# Designing an antibody Fv against a Pseudofrankia AraC/XylS-type domain

The binder covers a partly helical, arginine-rich surface of an HTH araC/xylS-type domain-containing protein from Pseudofrankia. Structures and effects on binding are all computed, not measured, and may be mistaken.

The target: MRYLLSLRMQRARTLLRDQQTTVAATAAQVGYQSDVAFTAAFRRETGSTPGTYRRAAAPSRGGGGRSLAT

The starting Fv, numbered sequentially along each chain: VH: EVKLVESGGGLGQPGGSLRLSCATSGFTFSDYDMNWARQPPGKALEWLGFIEAKEDGGTTEYSASVKGRFTISRDNSQGILYLQMNTLRAEDSATYYCARGDAGGTDYWGQGTSVTVSS VL: DVLMTQTPLSLPVSLGDQASISCRFSQSLVLDPDITAVEWYLQKSGQSPKLLIYKVSNRASGVPDRFSGSGSGTDFTLKISRVEAEDLGVYYCFQASLLPRTFGGGTKLEIK

Backbone model:
Amino acid sequence: MRYLLSLRMQRARTLLRDQQTTVAATAAQVGYQSDVAFTAAFRRETGSTPGTYRRAAAPSRGGGGRSLAT
Amino acid sequence: EVKLVESGGGLGQPGGSLRLSCATSGFTFSDYDMNWARQPPGKALEWLGFIEAKEDGGTTEYSASVKGRFTISRDNSQGILYLQMNTLRAEDSATYYCARGDAGGTDYWGQGTSVTVSS
Amino acid sequence: DVLMTQTPLSLPVSLGDQASISCRFSQSLVLDPDITAVEWYLQKSGQSPKLLIYKVSNRASGVPDRFSGSGSGTDFTLKISRVEAEDLGVYYCFQASLLPRTFGGGTKLEIK
Repeated sequence: MRYLLSLRMQRARTLLRDQQTTVAATAAQVGYQSDVAFTAAFRRETGSTPGTYRRAAAPSRGGGGRSLAT
Repeated sequence: EVKLVESGGGLGQPGGSLRLSCATSGFTFSDYDMNWARQPPGKALEWLGFIEAKEDGGTTEYSASVKGRFTISRDNSQGILYLQMNTLRAEDSATYYCARGDAGGTDYWGQGTSVTVSS
Repeated sequence: DVLMTQTPLSLPVSLGDQASISCRFSQSLVLDPDITAVEWYLQKSGQSPKLLIYKVSNRASGVPDRFSGSGSGTDFTLKISRVEAEDLGVYYCFQASLLPRTFGGGTKLEIK
């Protein structure tokens, strides 16, 4: 079971990072019945959320820029 | 322009409750992670928790210092972030900030709202 | 929880000096070979924090190139090549790789 969980999480990271698959779709594709169960397993395995992993590979929407405050 | 404005601070009693709001405008609120942080007077910033964007399932996570006492929620239709603070303690006295986040970090912060919990 | 140490707590400088601020973590922040969410913030007196650096080394838009971030694994550094008056304030490192997310204790950059 530990080996199978590791393979599911490895596939999940690939889907989230490389294909920008949503959390819900990733959970289903790697064999979880619910997003909650998937997120808990992902957090336990990686120390982070699936959303954090997915967004870290995505371009920033707002960029990191700031106007000078008046 | 992007704006975040915290409100709802003030004087609280130990064991009591307060609810903070963060009104937002100038961006599609539901697309962003939203964070709460606090800063006691003269001390370092402390991350309290976040609520993820709608597309990431709206997952909440908390620091150990507030888990079980504080709850983060969001109203995506009105663009408002909430912090429900229960079981207040004196060490919760701080300025509270909301901040918008994505892969480029937390790029916009509110000006903060002050909470004082009497001892 | 990931323990972090930011040093120094106070960094007195003369204008034009190079400044260097360090953050060290009790465990690696690398989620994947190219995914490490370490950020640096500046907070000036009476103001909200402002983002300087995200993902270890990326400058936020509008941040001068005298600011640079580097590091990997457990050790991360912010450098300011020539300190200017507007750079004074308290600097925080922040990690968003692991839960809970955490700020460093801060470094006050001040004139000696």

At the outset, acidic heavy-chain residues pair with target R43, R54 and R55. The light chain meets target R17, Y53 and the loop at G47 and S48. Each design is compared with the incumbent, the best so far.

## 1. Both chains

What happens with heavy-chain F to P at position 50 and G to F at 101, plus light-chain L to I at 31 and S to N at 61? F50 grazes target T49 and T52, L31 packs against target S48 and Y53, and the others make no lasting contact.

The modelled interface is about as good, so the start remains the incumbent. F101 reaches target R55, I31 moves to target T46, and P50 loses touch. Gains and losses may cancel.

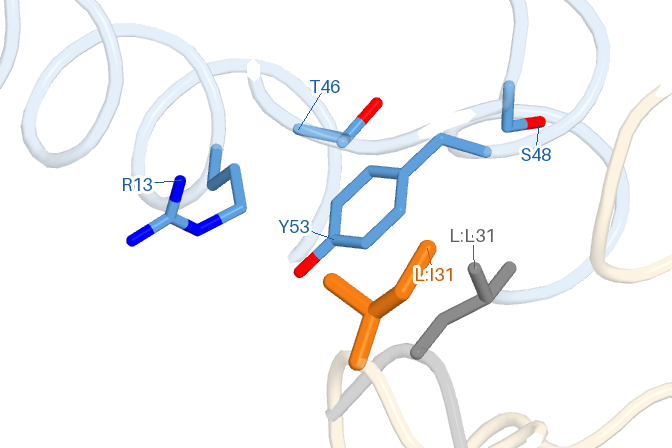
Light-chain L to I at 31 near target T46, S48 and Y53, with the old side chain gray, the new orange and the target blue. In every panel, a dashed line is a polar contact in that particular model; the discussion ignores those that don't recur across predictions.

## 2. Heavy-chain 103

What does heavy-chain A to T at position 103 do, where alanine brushes target R55 and A58?

Predicted binding hardly changes, and the incumbent stays. Threonine packs against both residues, but the added contact apparently counts for little.

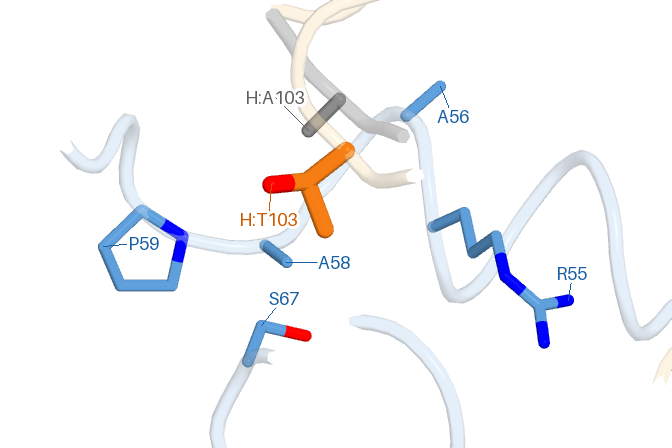
Heavy-chain A to T at 103, beside target R55 and A58.

## 3. Light-chain 61

Does light-chain S to T at position 61 matter, given that serine has no steady partner?

By the model, this design is about as likely to bind, and it is not kept. T61 hydrogen-bonds to the backbone of target G63, while light-chain L31 loses target S48. A bond to a glycine-rich, probably mobile tail may be worth little.

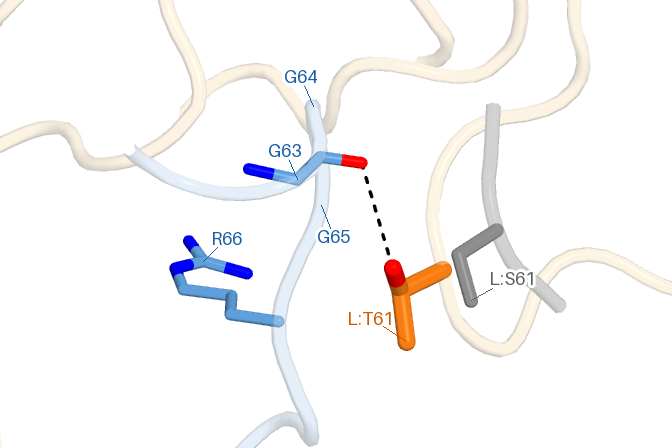
Light-chain S to T at 61, near target G63 to R66.

## 4. Light-chain 99

What about light-chain L to N at position 99? Leucine packs against target R43 and S48 and shares a backbone hydrogen bond with target G47.

The mutation is predicted to impair binding and is dropped. No reliable pose emerges. A polar amide may be a poor substitute for hydrocarbon against the arginine's aliphatic stem.

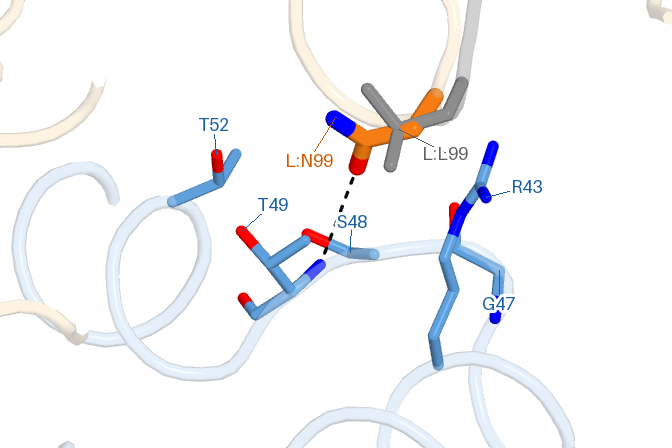
Light-chain L to N at 99, with target R43 and G47 to T49.

## 5. Light-chain 99 again

And light-chain L to V at position 99, replacing the same leucine against target R43, G47 and S48?

The modelled interface improves, giving a new incumbent. Valine keeps the R43 packing and the G47 bond, the pose shifts, and heavy-chain A103 settles against target R55. A shorter nonpolar side chain plausibly lets the Fv seat better.

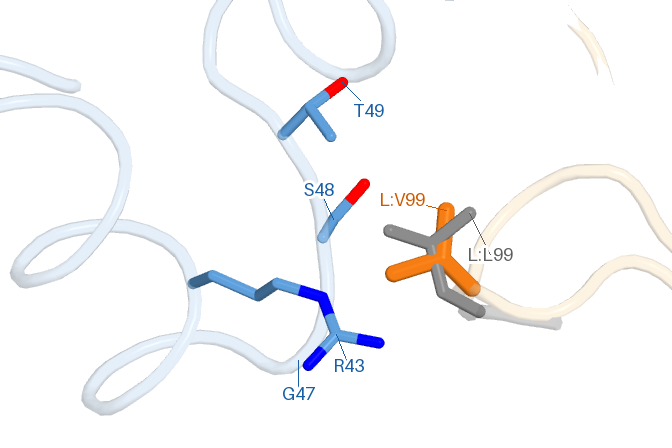
Light-chain L to V at 99, with target R43 and G47 to T49.

## 6. Heavy-chain 59 and 100

How do heavy-chain T to I at position 59 and R to Y at 100 fare? T59 skims target T39 and T49, while R100 has no regular contact.

The pair is less likely to bind, by the model, and is discarded. I59 packs against target T39 and Y100 grazes target L68, but the pose moves and heavy-chain A103 leaves target R55. That may outweigh the peripheral gains.

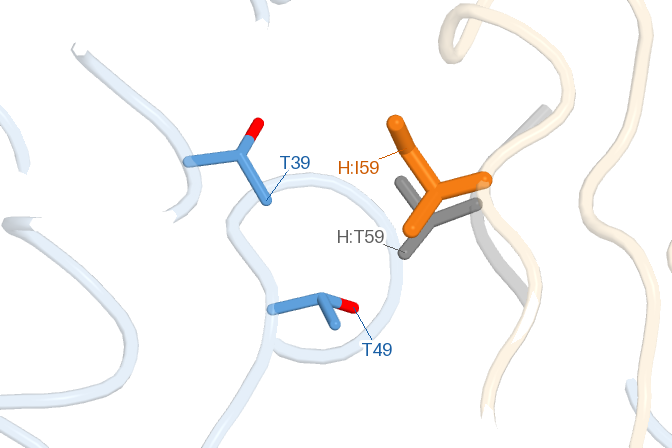
Heavy-chain T to I at 59, near target T39 and T49.

## 7. Light-chain 32 and 54

What follows from light-chain D to N at position 32 and Y to K at 54? In the incumbent, D32 forms a salt bridge with target R13 and a hydrogen bond with target Y53. Y54 has no steady partner.

The modelled interface deteriorates, and neither is kept. N32 only packs against Y53, and K54 just reaches target S60. The lost salt bridge is a likely cause, though added positive charge could also contribute.

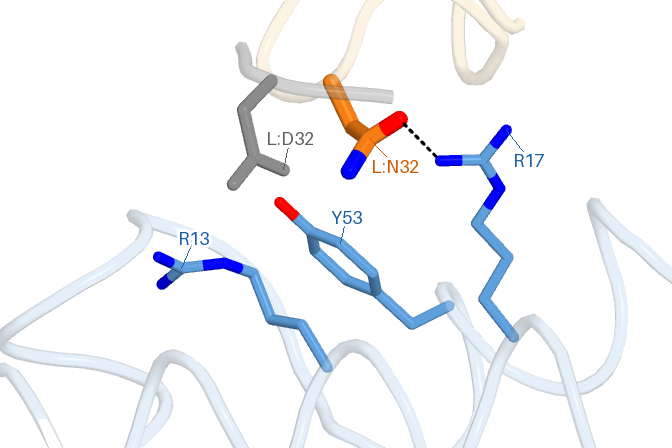
Light-chain D to N at 32, with target R13, R17 and Y53.

## 8. Heavy-chain 33

Does length matter in heavy-chain D to E at position 33, where aspartate forms a salt bridge with target R55?

Lengthening is predicted to impair binding, so aspartate stays. E33 keeps the bridge, and light-chain D34 gains one to target R17. However, heavy-chain A103 loses target R55 and light-chain V99 loses target R43, suggesting that the extra methylene disturbs the wider fit.

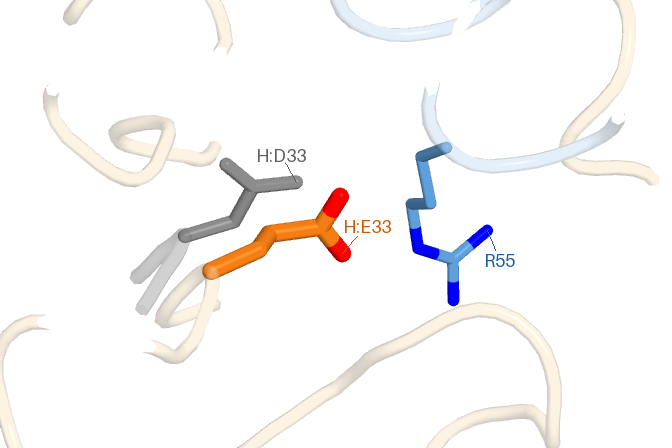
Heavy-chain D to E at 33, beside target R55.

## 9. Heavy-chain 101 and light-chain 99

What comes of heavy-chain G to Q at position 101 with light-chain V to T at 99? G101 has no lasting contact, and V99 holds target R43 and G47.

By the model, this design is far less likely to bind, and the incumbent stands. T99 keeps those contacts and bonds to the backbone of target T49, while Q101 brushes target R61. But the pose shifts, separating heavy-chain E52, E55 and D56 from target T49, R54 and G51 respectively. Either mutation could be responsible.

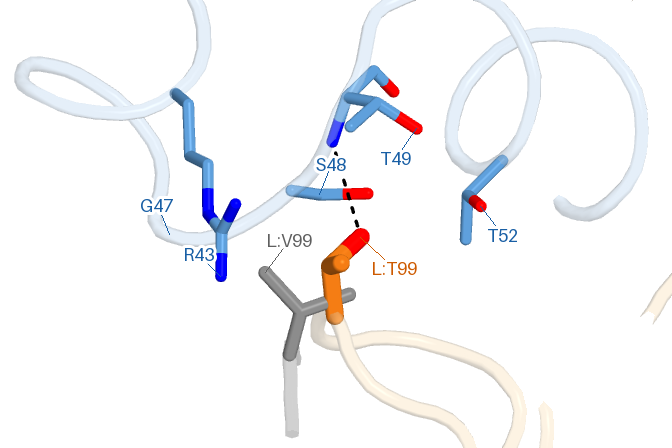
Light-chain V to T at 99, with target R43, G47 and T49.

## 10. Across the heavy-chain loops

What if the heavy chain takes D to N at position 33, G to F at 57, R to L at 100 and G to L at 104? Only D33 has a steady contact, its salt bridge to target R55.

The modelled interface deteriorates, and the set is dropped. F57 packs against target V23, A24 and D35, L100 against target L68, and L104 against target A58. In the shifted pose, this packing may not repay the bridge that neutral N33 loses.

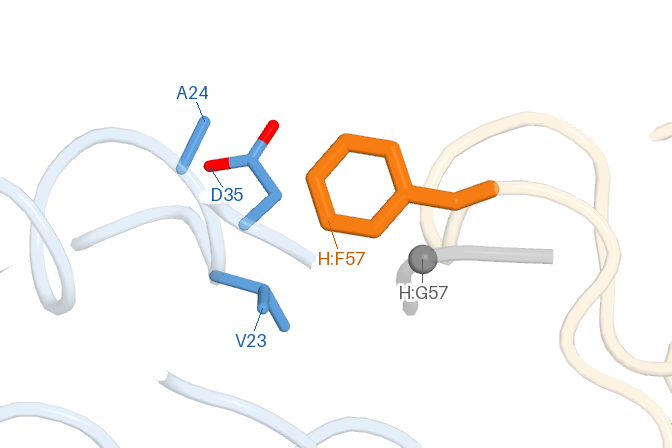
Heavy-chain G to F at 57, near target V23, A24 and D35.

## 11. Two mutations per chain

How about heavy-chain D to L at position 56 and T to N at 59, with light-chain D to G at 32 and A to W at 60? D56 touches target G51 and bridges to target R54 and R55, while D32 binds target R13 and Y53. T59 skims target T39 and T49, and A60 is free.

Together they are predicted to impair binding, and none is kept. The pose moves, with L56 packing against target G51 and R55 and W60 against target G63. N59 and G32 have no steady partners. Removing two acids may cost too much, though neither is tested alone.

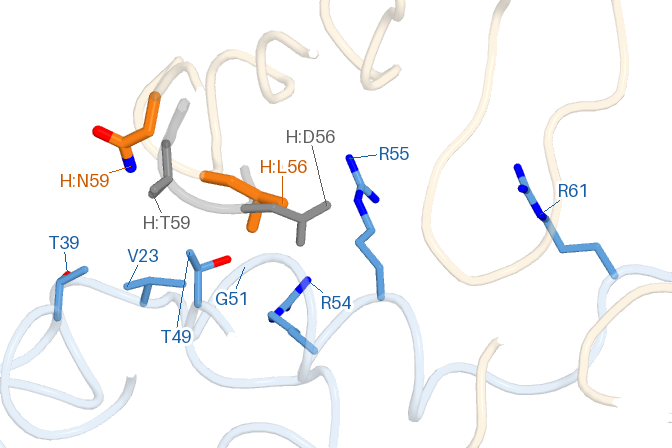
Heavy-chain D to L at 56 and T to N at 59, with target T39, G51, R54 and R55.

## 12. Light-chain 33 and 99

What results from light-chain P to D at position 33 and V to N at 99? Proline makes no steady contact, whereas valine meets target R43 and G47.

The modelled interface deteriorates sharply, leaving the incumbent in place. There is no dependable pose to inspect. N99 is the likelier cause, since it had that effect alone in design 4.

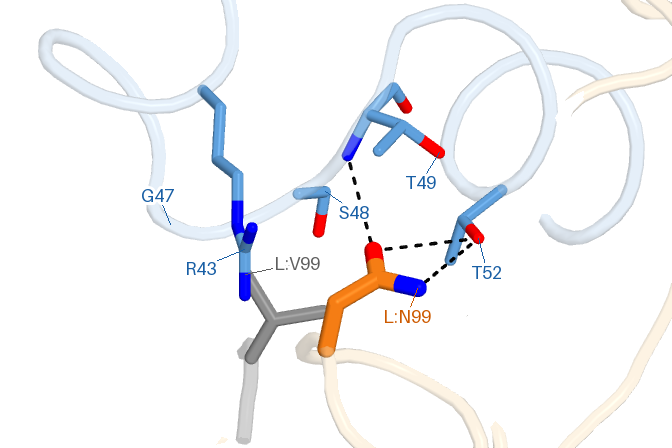
Light-chain V to N at 99, with target R43 and G47 to T49.

## 13. Heavy-chain 56 and 104

Where do heavy-chain D to V at position 56 and G to Y at 104 lead? D56 contacts target G51 and pairs with target R54 and R55, while G104 has no regular partner.

This design is more likely to bind, by the model, and becomes the incumbent. The pose shifts. V56 packs against all three residues and adds a backbone bond to G51, and Y104 lies against target S60 and R61. New packing seems to compensate for the salt bridges, but the credit cannot be divided.

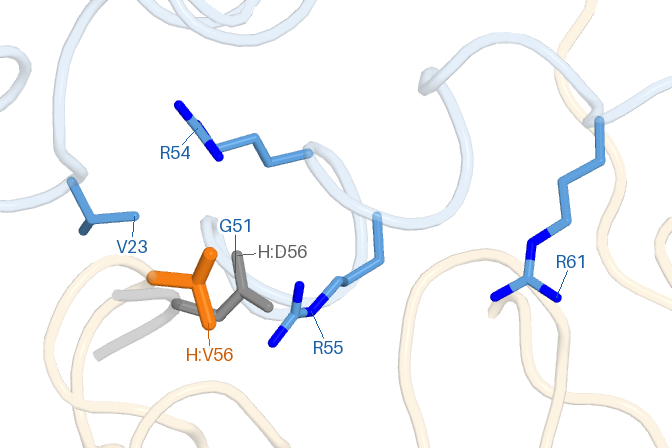
Heavy-chain D to V at 56, with target G51, R54 and R55.

## 14. Three loops

What of heavy-chain G to A at position 57, D to E at 102 and Y to D at 104, plus light-chain V to A at 99? G57 grazes target V23, and D102 target R55 and R61. Y104 covers target S60 and R61, while V99 meets target R43 and G47 to T49.

The combination is predicted to impair binding severely and is discarded. E102 and D104 both bond to target R61, but the tyrosine's packing disappears and A99 loses target T49. The pose moves, breaking the bridge from heavy-chain D33 to target R55. Lost bulk may underlie the decline.

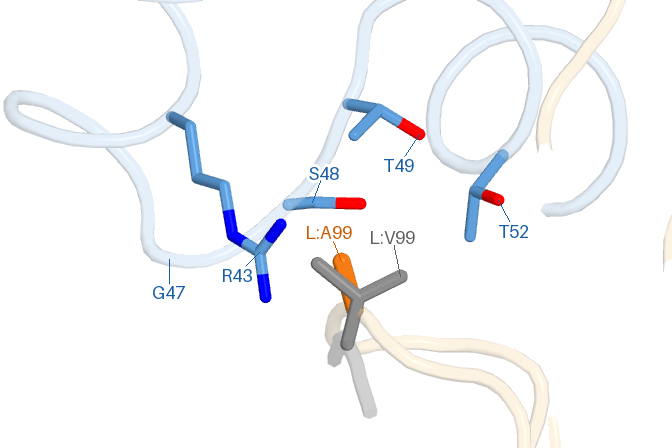
Light-chain V to A at 99, with target R43 and G47 to T49.

## 15. Heavy-chain 56 and 103

What happens with heavy-chain V to D at position 56 and A to S at 103? V56 contacts target G51, R54 and R55, and A103 rests on target R55.

The modelled interface deteriorates, so the incumbent holds. D56 regains both salt bridges but lacks the backbone bond to G51, and S103 only brushes target R55 and A58. Here charge pairing apparently fails to replace close packing.

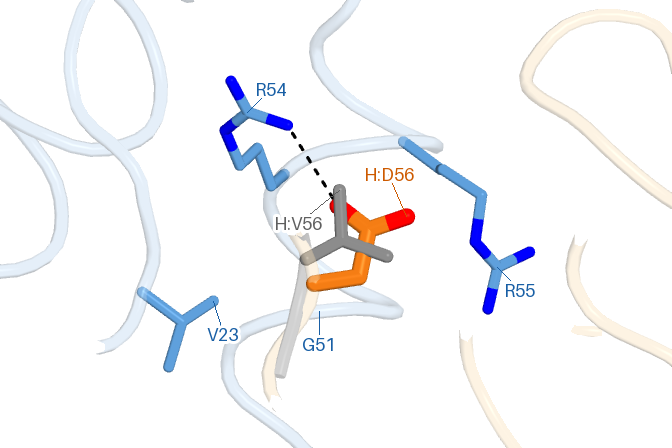
Heavy-chain V to D at 56, with target G51, R54 and R55.

## 16. Heavy-chain 55, 56, 58 and 103

Suppose heavy-chain V to D at position 56 and A to S at 103 come with E to R at 55 and G to S at 58? E55 contacts target T22 and V23 and forms a salt bridge with target R54. G58 is free, and V56 and A103 sit as before.

The four are predicted to improve binding and make the new incumbent. Heavy-chain R55 hydrogen-bonds to the backbone of target Q19, Q20 and T21, despite the like charge of nearby target R54. D56 bridges to target R54 and R55, and S103 bonds to the latter's backbone.

Comparison with design 15 points to heavy-chain positions 55 and 58. Since S58 has no steady contact, the arginine is the more plausible source.

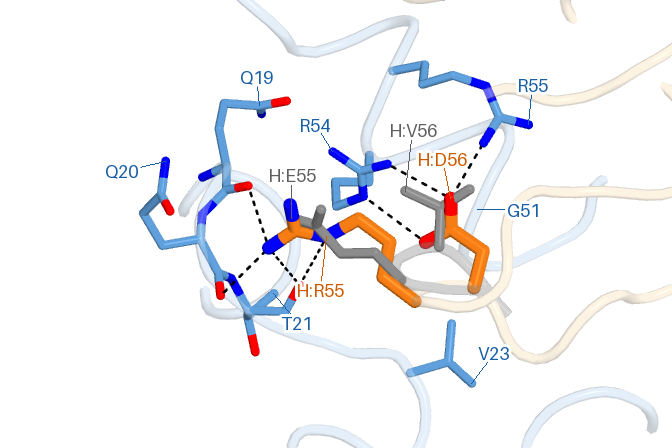
Heavy-chain E to R at 55 and V to D at 56, with target Q19 to T21, R54 and R55.

## 17. Three heavy-chain sites and light-chain 101

How does the Fv take heavy-chain F to Y at position 50, D to E at 56 and Y to L at 104, with light-chain R to L at 101? F50 grazes target T49 and T52, D56 pairs with target R54 and R55, and Y104 covers target S60 and R61. R101 lies near the like-charged target R55.

By the model, it is much less likely to bind, and the mutations are dropped. With no trustworthy pose, contacts cannot explain why.

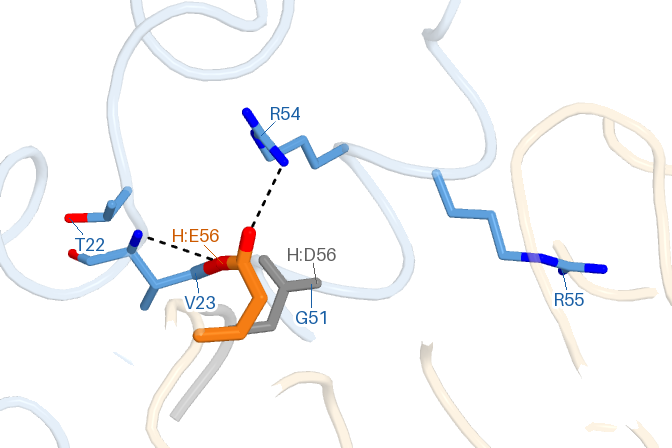
Heavy-chain D to E at 56, with target V23, R54 and R55.

## 18. Heavy-chain 101 and 107

Do heavy-chain G to Q at position 101 and D to G at 107 matter, when neither old residue steadily touches the target?

They are predicted to impair binding and are not kept. Q101 brushes target R55, which loses its salt bridge to heavy-chain E52. Heavy-chain R55 also loses its bond to target Q20. An indirect change in loop shape is possible.

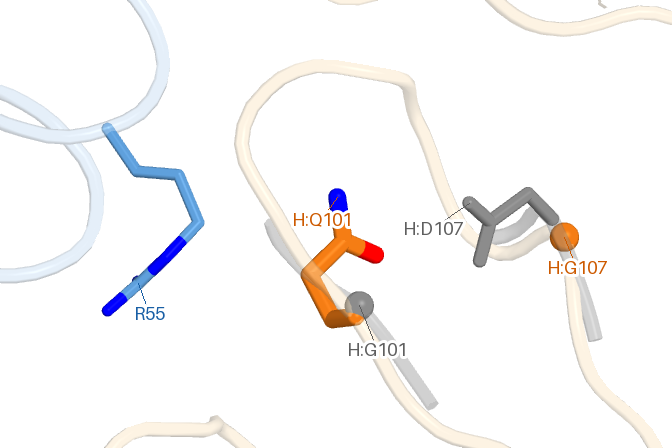
Heavy-chain D to G at 107 and G to Q at 101, with target R55.

## What the predictions favor

Design 16 is the best overall, with a confidently modelled interface, and is predicted to be far more likely to bind than the start. It carries light-chain V99 and heavy-chain R55, S58, S103 and Y104, with heavy-chain position 56 back at aspartate.

Its sequence: VH: EVKLVESGGGLGQPGGSLRLSCATSGFTFSDYDMNWARQPPGKALEWLGFIEAKRDGSTTEYSASVKGRFTISRDNSQGILYLQMNTLRAEDSATYYCARGDSYGTDYWGQGTSVTVSS VL: DVLMTQTPLSLPVSLGDQASISCRFSQSLVLDPDITAVEWYLQKSGQSPKLLIYKVSNRASGVPDRFSGSGSGTDFTLKISRVEAEDLGVYYCFQASLVPRTFGGGTKLEIK

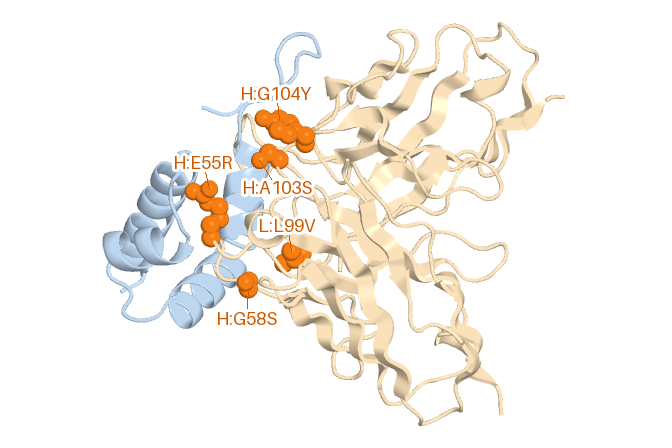
The final complex, with the target pale blue, the binder pale orange and side chains that differ from the start as orange spheres.

The predictions favor acids facing the target's arginines: heavy-chain D33, E52 and D56 around target R55, heavy-chain E61 at target R43, and light-chain D32 and D34 at target R13 and R17. Charge is not everything, since valine also serves at heavy-chain 56, and arginine at heavy-chain 55 can bond to the backbone of target Q19 to T21.

They also favor compact, nonpolar valine at light-chain 99, against target R43 and the G47 loop. Tyrosine at heavy-chain 104 appears to suit target S60 and R61, although it is never tested alone.

The clearest things to avoid are asparagine at light-chain 99 and glutamate at heavy-chain 33. Removing the acid at light-chain 32 or heavy-chain 33 also looks risky, as does gaining peripheral contacts at the expense of those around target R43 and R55.